Side-chain variants of a minibinder against a bacterial HEPN domain-containing protein

Target, a bacterial HEPN domain-containing protein (possibly one domain of it): MTKEQQELLLKAQKSLQAAKLLLANAYPEYAASRAYYAMFYIAEAFLEGEGLSFSKHSAVIAAFGKEFAKPQRVSPDFHRYLIEAQELRSAGDYGHLDAVTDDQAREQIERAEQFLAVAIPEINKIIT

Starting binder, 81 residues: PSPEAIRRTLEPRRKVAGVLAEGLERIDNPDNKREARRRFAEFEAARRRLAAAEGDDEWARRRRVIRREARRLMRTLNRHQ

The two are predicted to dock like this:
Amino acid sequence: MTKEQQELLLKAQKSLQAAKLLLANAYPEYAASRAYYAMFYIAEAFLEGEGLSFSKHSAVIAAFGKEFAKPQRVSPDFHRYLIEAQELRSAGDYGHLDAVTDDQAREQIERAEQFLAVAIPEINKIIT
Amino acid sequence: PSPEAIRRTLEPRRKVAGVLAEGLERIDNPDNKREARRRFAEFEAARRRLAAAEGDDEWARRRRVIRREARRLMRTLNRHQ
Repeated sequence: MTKEQQELLLKAQKSLQAAKLLLANAYPEYAASRAYYAMFYIAEAFLEGEGLSFSKHSAVIAAFGKEFAKPQRVSPDFHRYLIEAQELRSAGDYGHLDAVTDDQAREQIERAEQFLAVAIPEINKIIT
Repeated sequence: PSPEAIRRTLEPRRKVAGVLAEGLERIDNPDNKREARRRFAEFEAARRRLAAAEGDDEWARRRRVIRREARRLMRTLNRHQ
């Protein structure tokens, strides 16, 4: 695991802790946003191991799907989770009334925890 | 409300303020950052007024104000991240 990958996974862990705090204080909209960023940083950590980085969120998500999910180097579920998390974050930005529920935010946090738990051992298997 | 109830209410909001301050610092655009700083100041003022509330009615009202201000700031941060 490179230094850059370690920093990205630390950002993911910090975002998860922030998401849990926000949900516990009844801010599910922003908790879901921080859970999305946790998963996004994990995807960037995988791509960093391939020497890939992108400035656009859509490019990161698409490249993660192409390089890791499609060839089943990781469960394709994590690509779907990342897409769904981005969609929920966007709903929170434009929602009329409490567009993101506590249960939805909790689900995003659980998915991000699953992704992080898989990412650490999988990235460590890649010896450079 | 008792001093203990005040601490139990204010301490999590202090931690939330820390998370929001970190989000604010990541904004690059100076106009967007200035907007977020103004919203953060409003949130911080609401948090301080909650600490100074006297009586259950004022306490309940100021808790609703701080929640409204926090949500406004969070929407601002989310748009600019």

The site is mostly helical. Binder helix 1 lies against target Ala18, Leu21 and Asn25, while helix 3 reaches target Ser33, Arg89 and Asp93. Both helices touch target Tyr27 and Tyr30, and the binder's C-terminus meets target Arg34. All structures and binding changes here come from a computer model assessing predicted interfaces, and none is measured.

Mutations are always in the binder, and target residues are marked as such. Each mutant is made from and compared with the working design, the best so far, which at first is the starting binder.

1. Methionine in place of Leu20 makes the modelled interface deteriorate sharply. On helix 1, leucine rests against target Tyr30, whereas methionine finds no lasting contact. Binder Val16 picks up target Leu22, but Arg67 and Arg71 on helix 3 lose contacts with target Ala26 and Tyr27. A branched side chain probably fits the ring better than a flexible one.

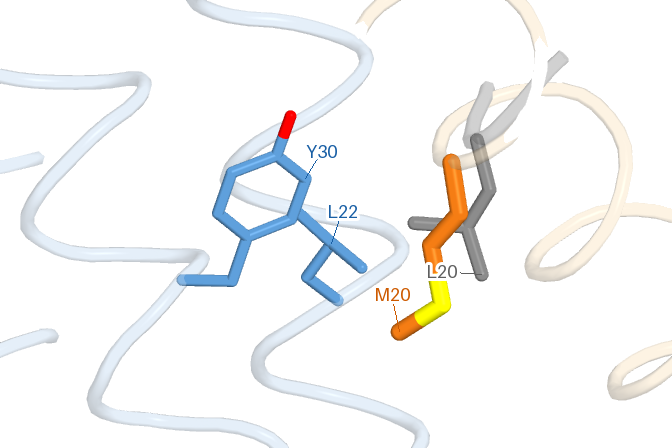
Methionine (orange) in place of Leu20 (gray), with target Leu22 and Tyr30 in blue. Throughout, dashed lines are the polar contacts of just the one model drawn; the description keeps to bonds found in a majority of the models.

2. With tryptophan in place of Val16, predicted binding is greatly reduced. This helix 1 valine nestles among target Leu21, Asn25 and Tyr27, and the mutant cannot be placed reliably on the target. The indole is probably too large for that space.

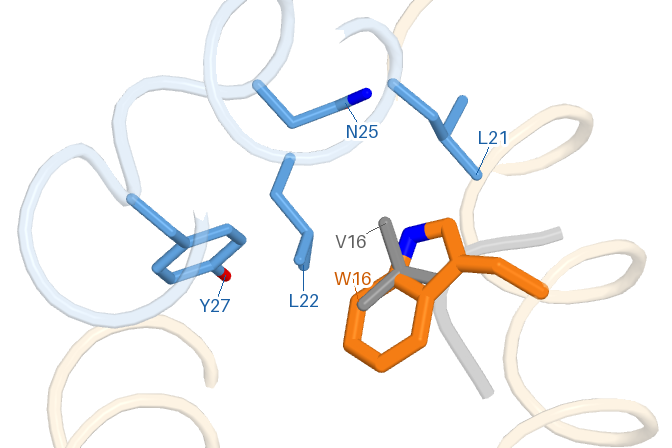
Tryptophan in place of Val16, laid onto the earlier design's pose, with target Leu21, Leu22, Asn25 and Tyr27.

3. Tyrosine in place of Val16, glutamine in place of Asn78 and isoleucine in place of Gln81 give a much poorer predicted binder, with no trustworthy binding mode. In the working design, Asn78 on helix 3 hydrogen-bonds to target Ser33 and Asp93, and the terminal Gln81 to target Arg34. Crowding at 16 and disrupted polar contacts could both contribute.

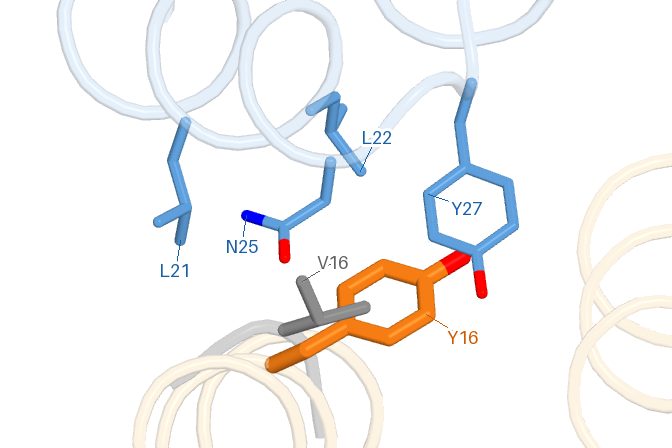
Tyrosine in place of Val16, overlaid on the earlier design's pose, with target Leu21, Leu22, Asn25 and Tyr27.

4. Leucine in place of Glu44, glutamate in place of Arg63 and leucine in place of Met74 are together predicted to be very harmful. Of the original residues, only Met74 on helix 3 steadily touches the target, spanning its Tyr27 and Tyr30. Leucine may lack the reach, but the mutant's placement is uncertain and the other mutations could affect the fold.

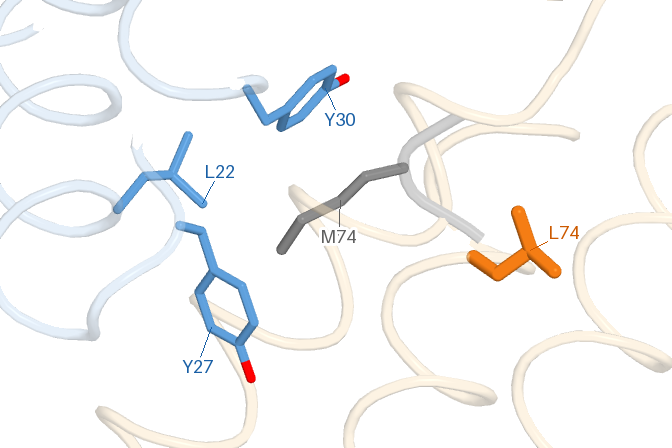
Leucine in place of Met74, with target Leu22, Tyr27 and Tyr30.

5. With aspartate in place of Gly23, the modelled interface improves. Glycine offers no steady contact from this part of helix 1. Aspartate lies against target Tyr30, hydrogen-bonds to it and forms a salt bridge with target Arg34. A short carboxylate seems well matched to the neighbouring hydroxyl and positive charge. This mutant becomes the working design.

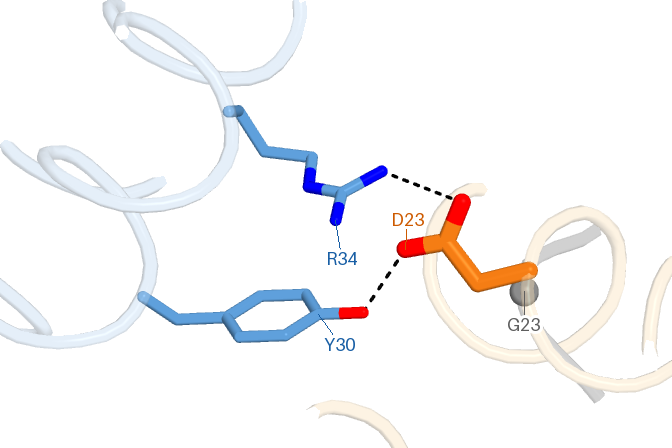
Aspartate in place of Gly23, with target Tyr30 and Arg34.

6. The mutant with tryptophan in place of Arg26, valine in place of Arg67 and leucine in place of Met74 is expected to be a far weaker binder. It removes a positive charge near target Arg34, but also the arginine that bonds to the backbone of target Ala26, and no reliable complex emerges. Leucine at 74 is again a suspect, though not isolated.

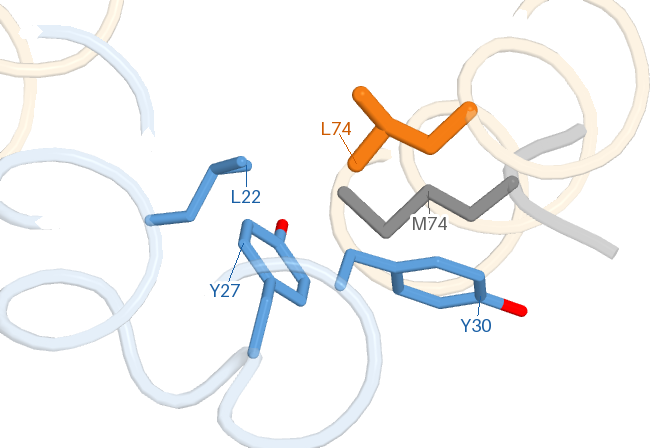
Leucine in place of Met74, beside target Leu22, Tyr27 and Tyr30.

7. Glycine in place of Pro12, methionine in place of Ile66 and asparagine in place of Gln81 leave predicted binding about unchanged. Pro12 and Ile66 only graze the target. Position 81 trades hydrogen bonds to target Tyr30 and Arg34 for a backbone bond with target Tyr37, while binder Arg13 and Val16 gain contacts with target Asn25 and Leu22. Gains may offset losses, and the mutations are not kept.

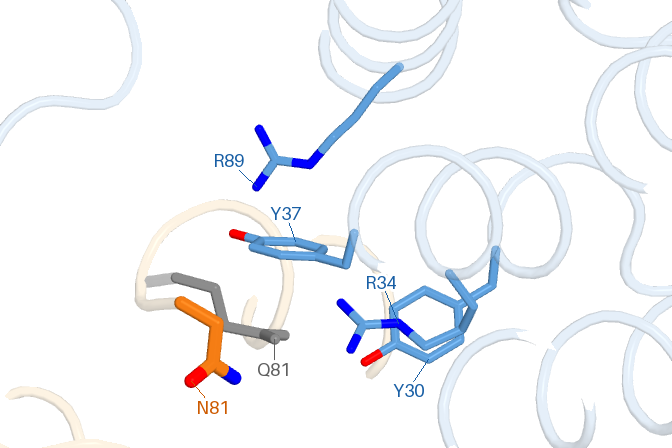
Asparagine in place of Gln81, with target Tyr30, Arg34, Tyr37 and Arg89.

8. Tryptophan in place of Arg71 is predicted to be harmful. From helix 3, arginine forms salt bridges with target Glu29 and Asp98, leans on target Tyr27 and Leu97, and bonds to the latter's backbone. Tryptophan retains only the packing against target Leu97, suggesting that a neutral ring serves this acidic patch poorly.

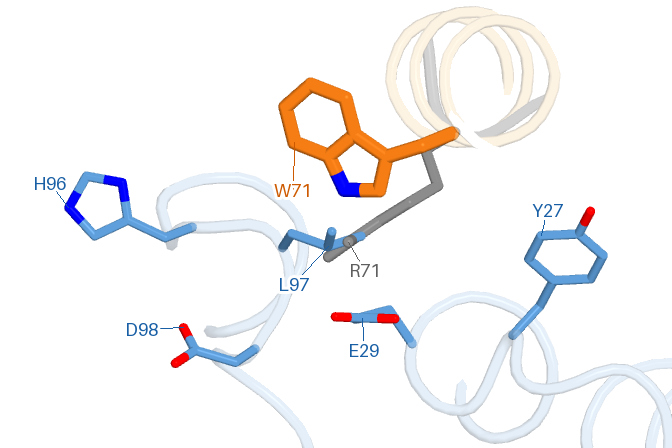
Tryptophan in place of Arg71, with target Tyr27, Glu29, His96, Leu97 and Asp98.

9. With tryptophan in place of Arg67, isoleucine in place of Arg75 and phenylalanine in place of Gln81, predicted binding is reduced. Tryptophan keeps the bond to the backbone of target Ala26, and position 75 moves from target Leu97 to target Gly95. Phenylalanine settles against target Tyr37 but gives up the hydrogen bonds to target Tyr30 and Arg34. Binder Arg26 gains a bond to target Tyr41, so the contacts point to no single cause.

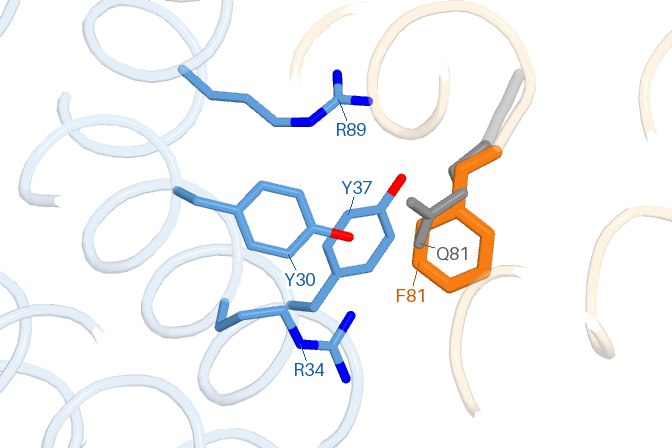
Phenylalanine in place of Gln81, with target Tyr30, Arg34, Tyr37 and Arg89.

10. Tyrosine in place of Val16, tryptophan in place of Leu20 and methionine in place of Asn78 make a far poorer predicted binder, whose position on the target is unresolved. Large rings replace the compact side chains facing target Tyr27 and Tyr30, and methionine cannot reproduce the amide's bond to target Ser33. Any of these could be responsible.

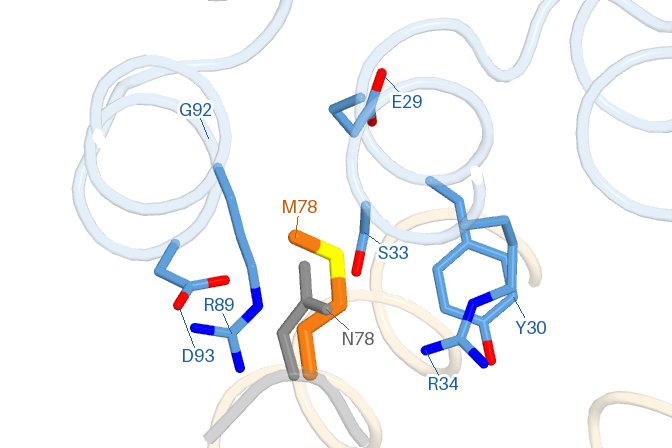
Methionine in place of Asn78, with target residues including Tyr30, Ser33, Arg89 and Asp93.

11. Given aspartate in place of Glu22 and lysine in place of both Arg71 and Leu77, the modelled interface deteriorates badly, leaving no dependable arrangement. Glu22 has no steady target contact, while Leu77 on helix 3 sits against target Tyr30. Burying a charge there is plausibly costly, and lysine at 71 may not reproduce arginine's hydrogen bonding.

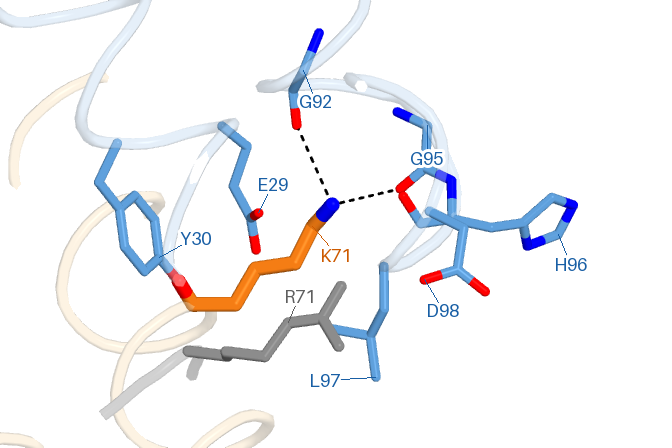
Lysine in place of Arg71, with target residues including Glu29, Tyr30, Leu97 and Asp98.

12. Glycine in place of Pro12, glutamate in place of Asp57 and asparagine in place of Gln81 are predicted to be harmless, with no clear benefit. Position 57 stays out of contact, and Asn81 merely brushes target Tyr37 and Arg89. Binder Arg13 gains hydrogen bonds to target Asn25 and Tyr27, perhaps compensating as binder Arg67 and Arg71 release target Ala26 and Tyr27. The working design stays.

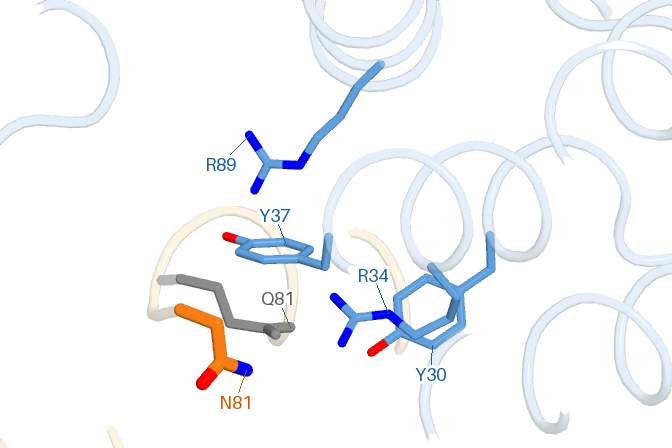
Asparagine in place of Gln81, near target Tyr30, Arg34, Tyr37 and Arg89.

13. Glycine in place of Asp23, aspartate in place of Asn78 and glutamate in place of Arg79 reduce predicted binding severely, and the model finds no convincing fit. Glycine cannot make the salt bridge to target Arg34. The new carboxylates would also lie near target Asp93, so repulsion may add to the loss.

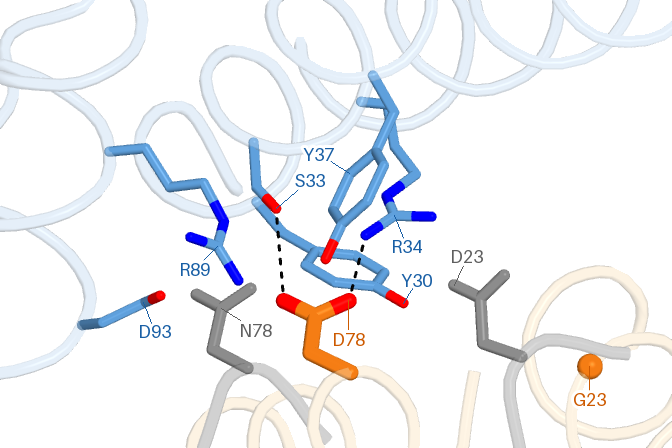
Aspartate in place of Asn78 and glycine in place of Asp23, with target residues including Tyr30, Ser33, Arg34 and Asp93.

14. The mutant with serine in place of Pro12, alanine in place of Arg13 and valine in place of Arg75 is expected to be a stronger binder. Positions 12 and 13 have little or no target contact either way, and valine skims target Asp93 and Gly95 instead of resting on target Leu97. Binder Arg67 gains a bond to the backbone of target Asn25 but loses its packing against target Ala26. These small shifts do not clearly explain the gain. All three mutations enter the working design.

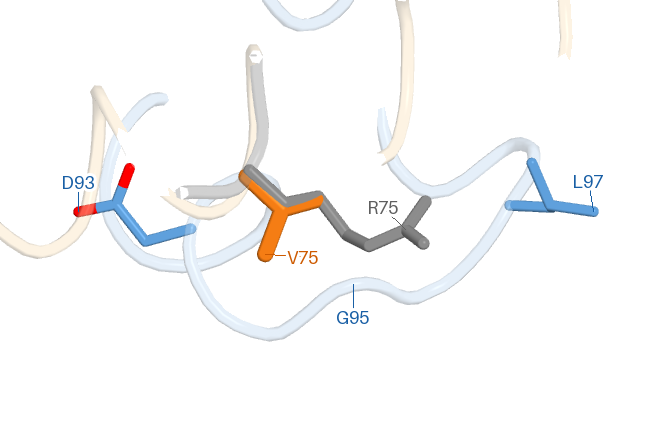
Valine in place of Arg75, with target Asp93, Gly95 and Leu97.

15. Methionine in place of Asp23 is predicted to be very harmful. It still touches target Arg34, but the salt bridge and the hydrogen bond to target Tyr30 are gone. The binder shifts, bringing its Ser12 against target Asn25 and lifting its Lys15 and Leu20 off target Leu21 and Tyr30. The carboxylate therefore seems to help hold helix 1 in position.

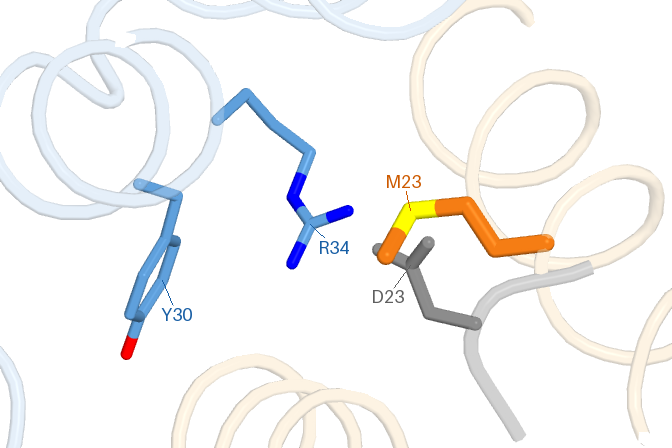
Methionine in place of Asp23, with target Tyr30 and Arg34.

16. Aspartate in place of Val75, isoleucine in place of Asn78 and tyrosine in place of Gln81 give a poorer predicted binder. Aspartate makes no lasting contact, and tyrosine engages target Arg34, Tyr37 and Tyr41. Isoleucine lies against target Tyr30 and Asp93, but the hydrogen bonds from position 78 to target Ser33, Arg89 and Asp93 disappear. That loss is a plausible cause, although it is not tested alone.

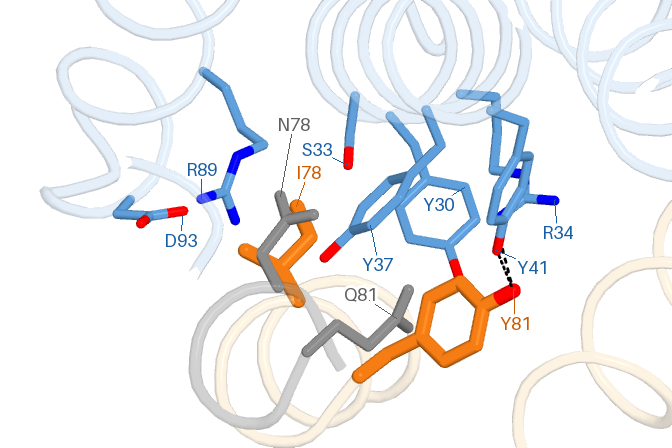
Tyrosine in place of Gln81 and isoleucine in place of Asn78, with target residues including Ser33, Arg34, Tyr37, Tyr41 and Asp93.

The best design overall is mutant 14, a far better predicted binder than the start, with a confidently modelled interface. It carries Ser12, Ala13, Asp23 and Val75: PSPEAIRRTLESARKVAGVLAEDLERIDNPDNKREARRRFAEFEAARRRLAAAEGDDEWARRRRVIRREARRLMVTLNRHQ

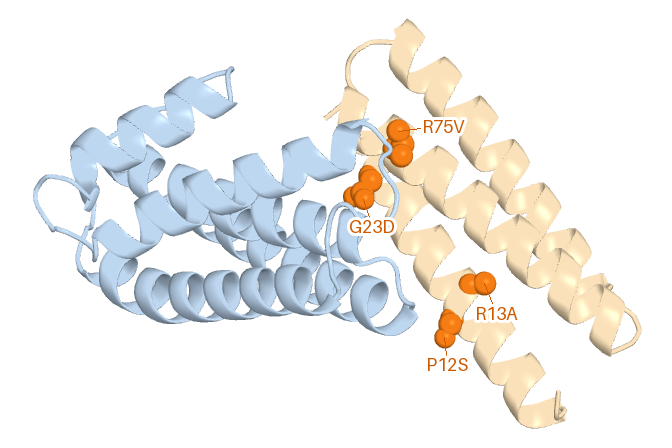
The whole final complex, with the target in pale blue, the binder in pale orange and the side chains that differ from the start as orange spheres.

For this target, the predictions favor a close-fitting nonpolar surface around its Tyr27 and Tyr30, supplied by binder Val16, Leu20, Ala70, Met74 and Leu77. Beside that surface they favor aspartate at binder position 23, pairing with target Tyr30 and Arg34. Arginine is preferred to tryptophan at 71, although its salt bridges are absent from the final model. Asparagine at 78, facing target Ser33 and Asp93, and arginine at 67, bonding to the target backbone, also look worth keeping. The evidence for these, as for 74 and 77, comes only from combined mutations. Binder positions 12, 13, 75 and 81 tolerate some change.

The predictions argue most directly against tryptophan at 16, methionine at 20 and losing the carboxylate at 23. More tentatively, they disfavor other large rings at 16 or 20, leucine at 74, lysine at 77 and acidic side chains next to target Asp93.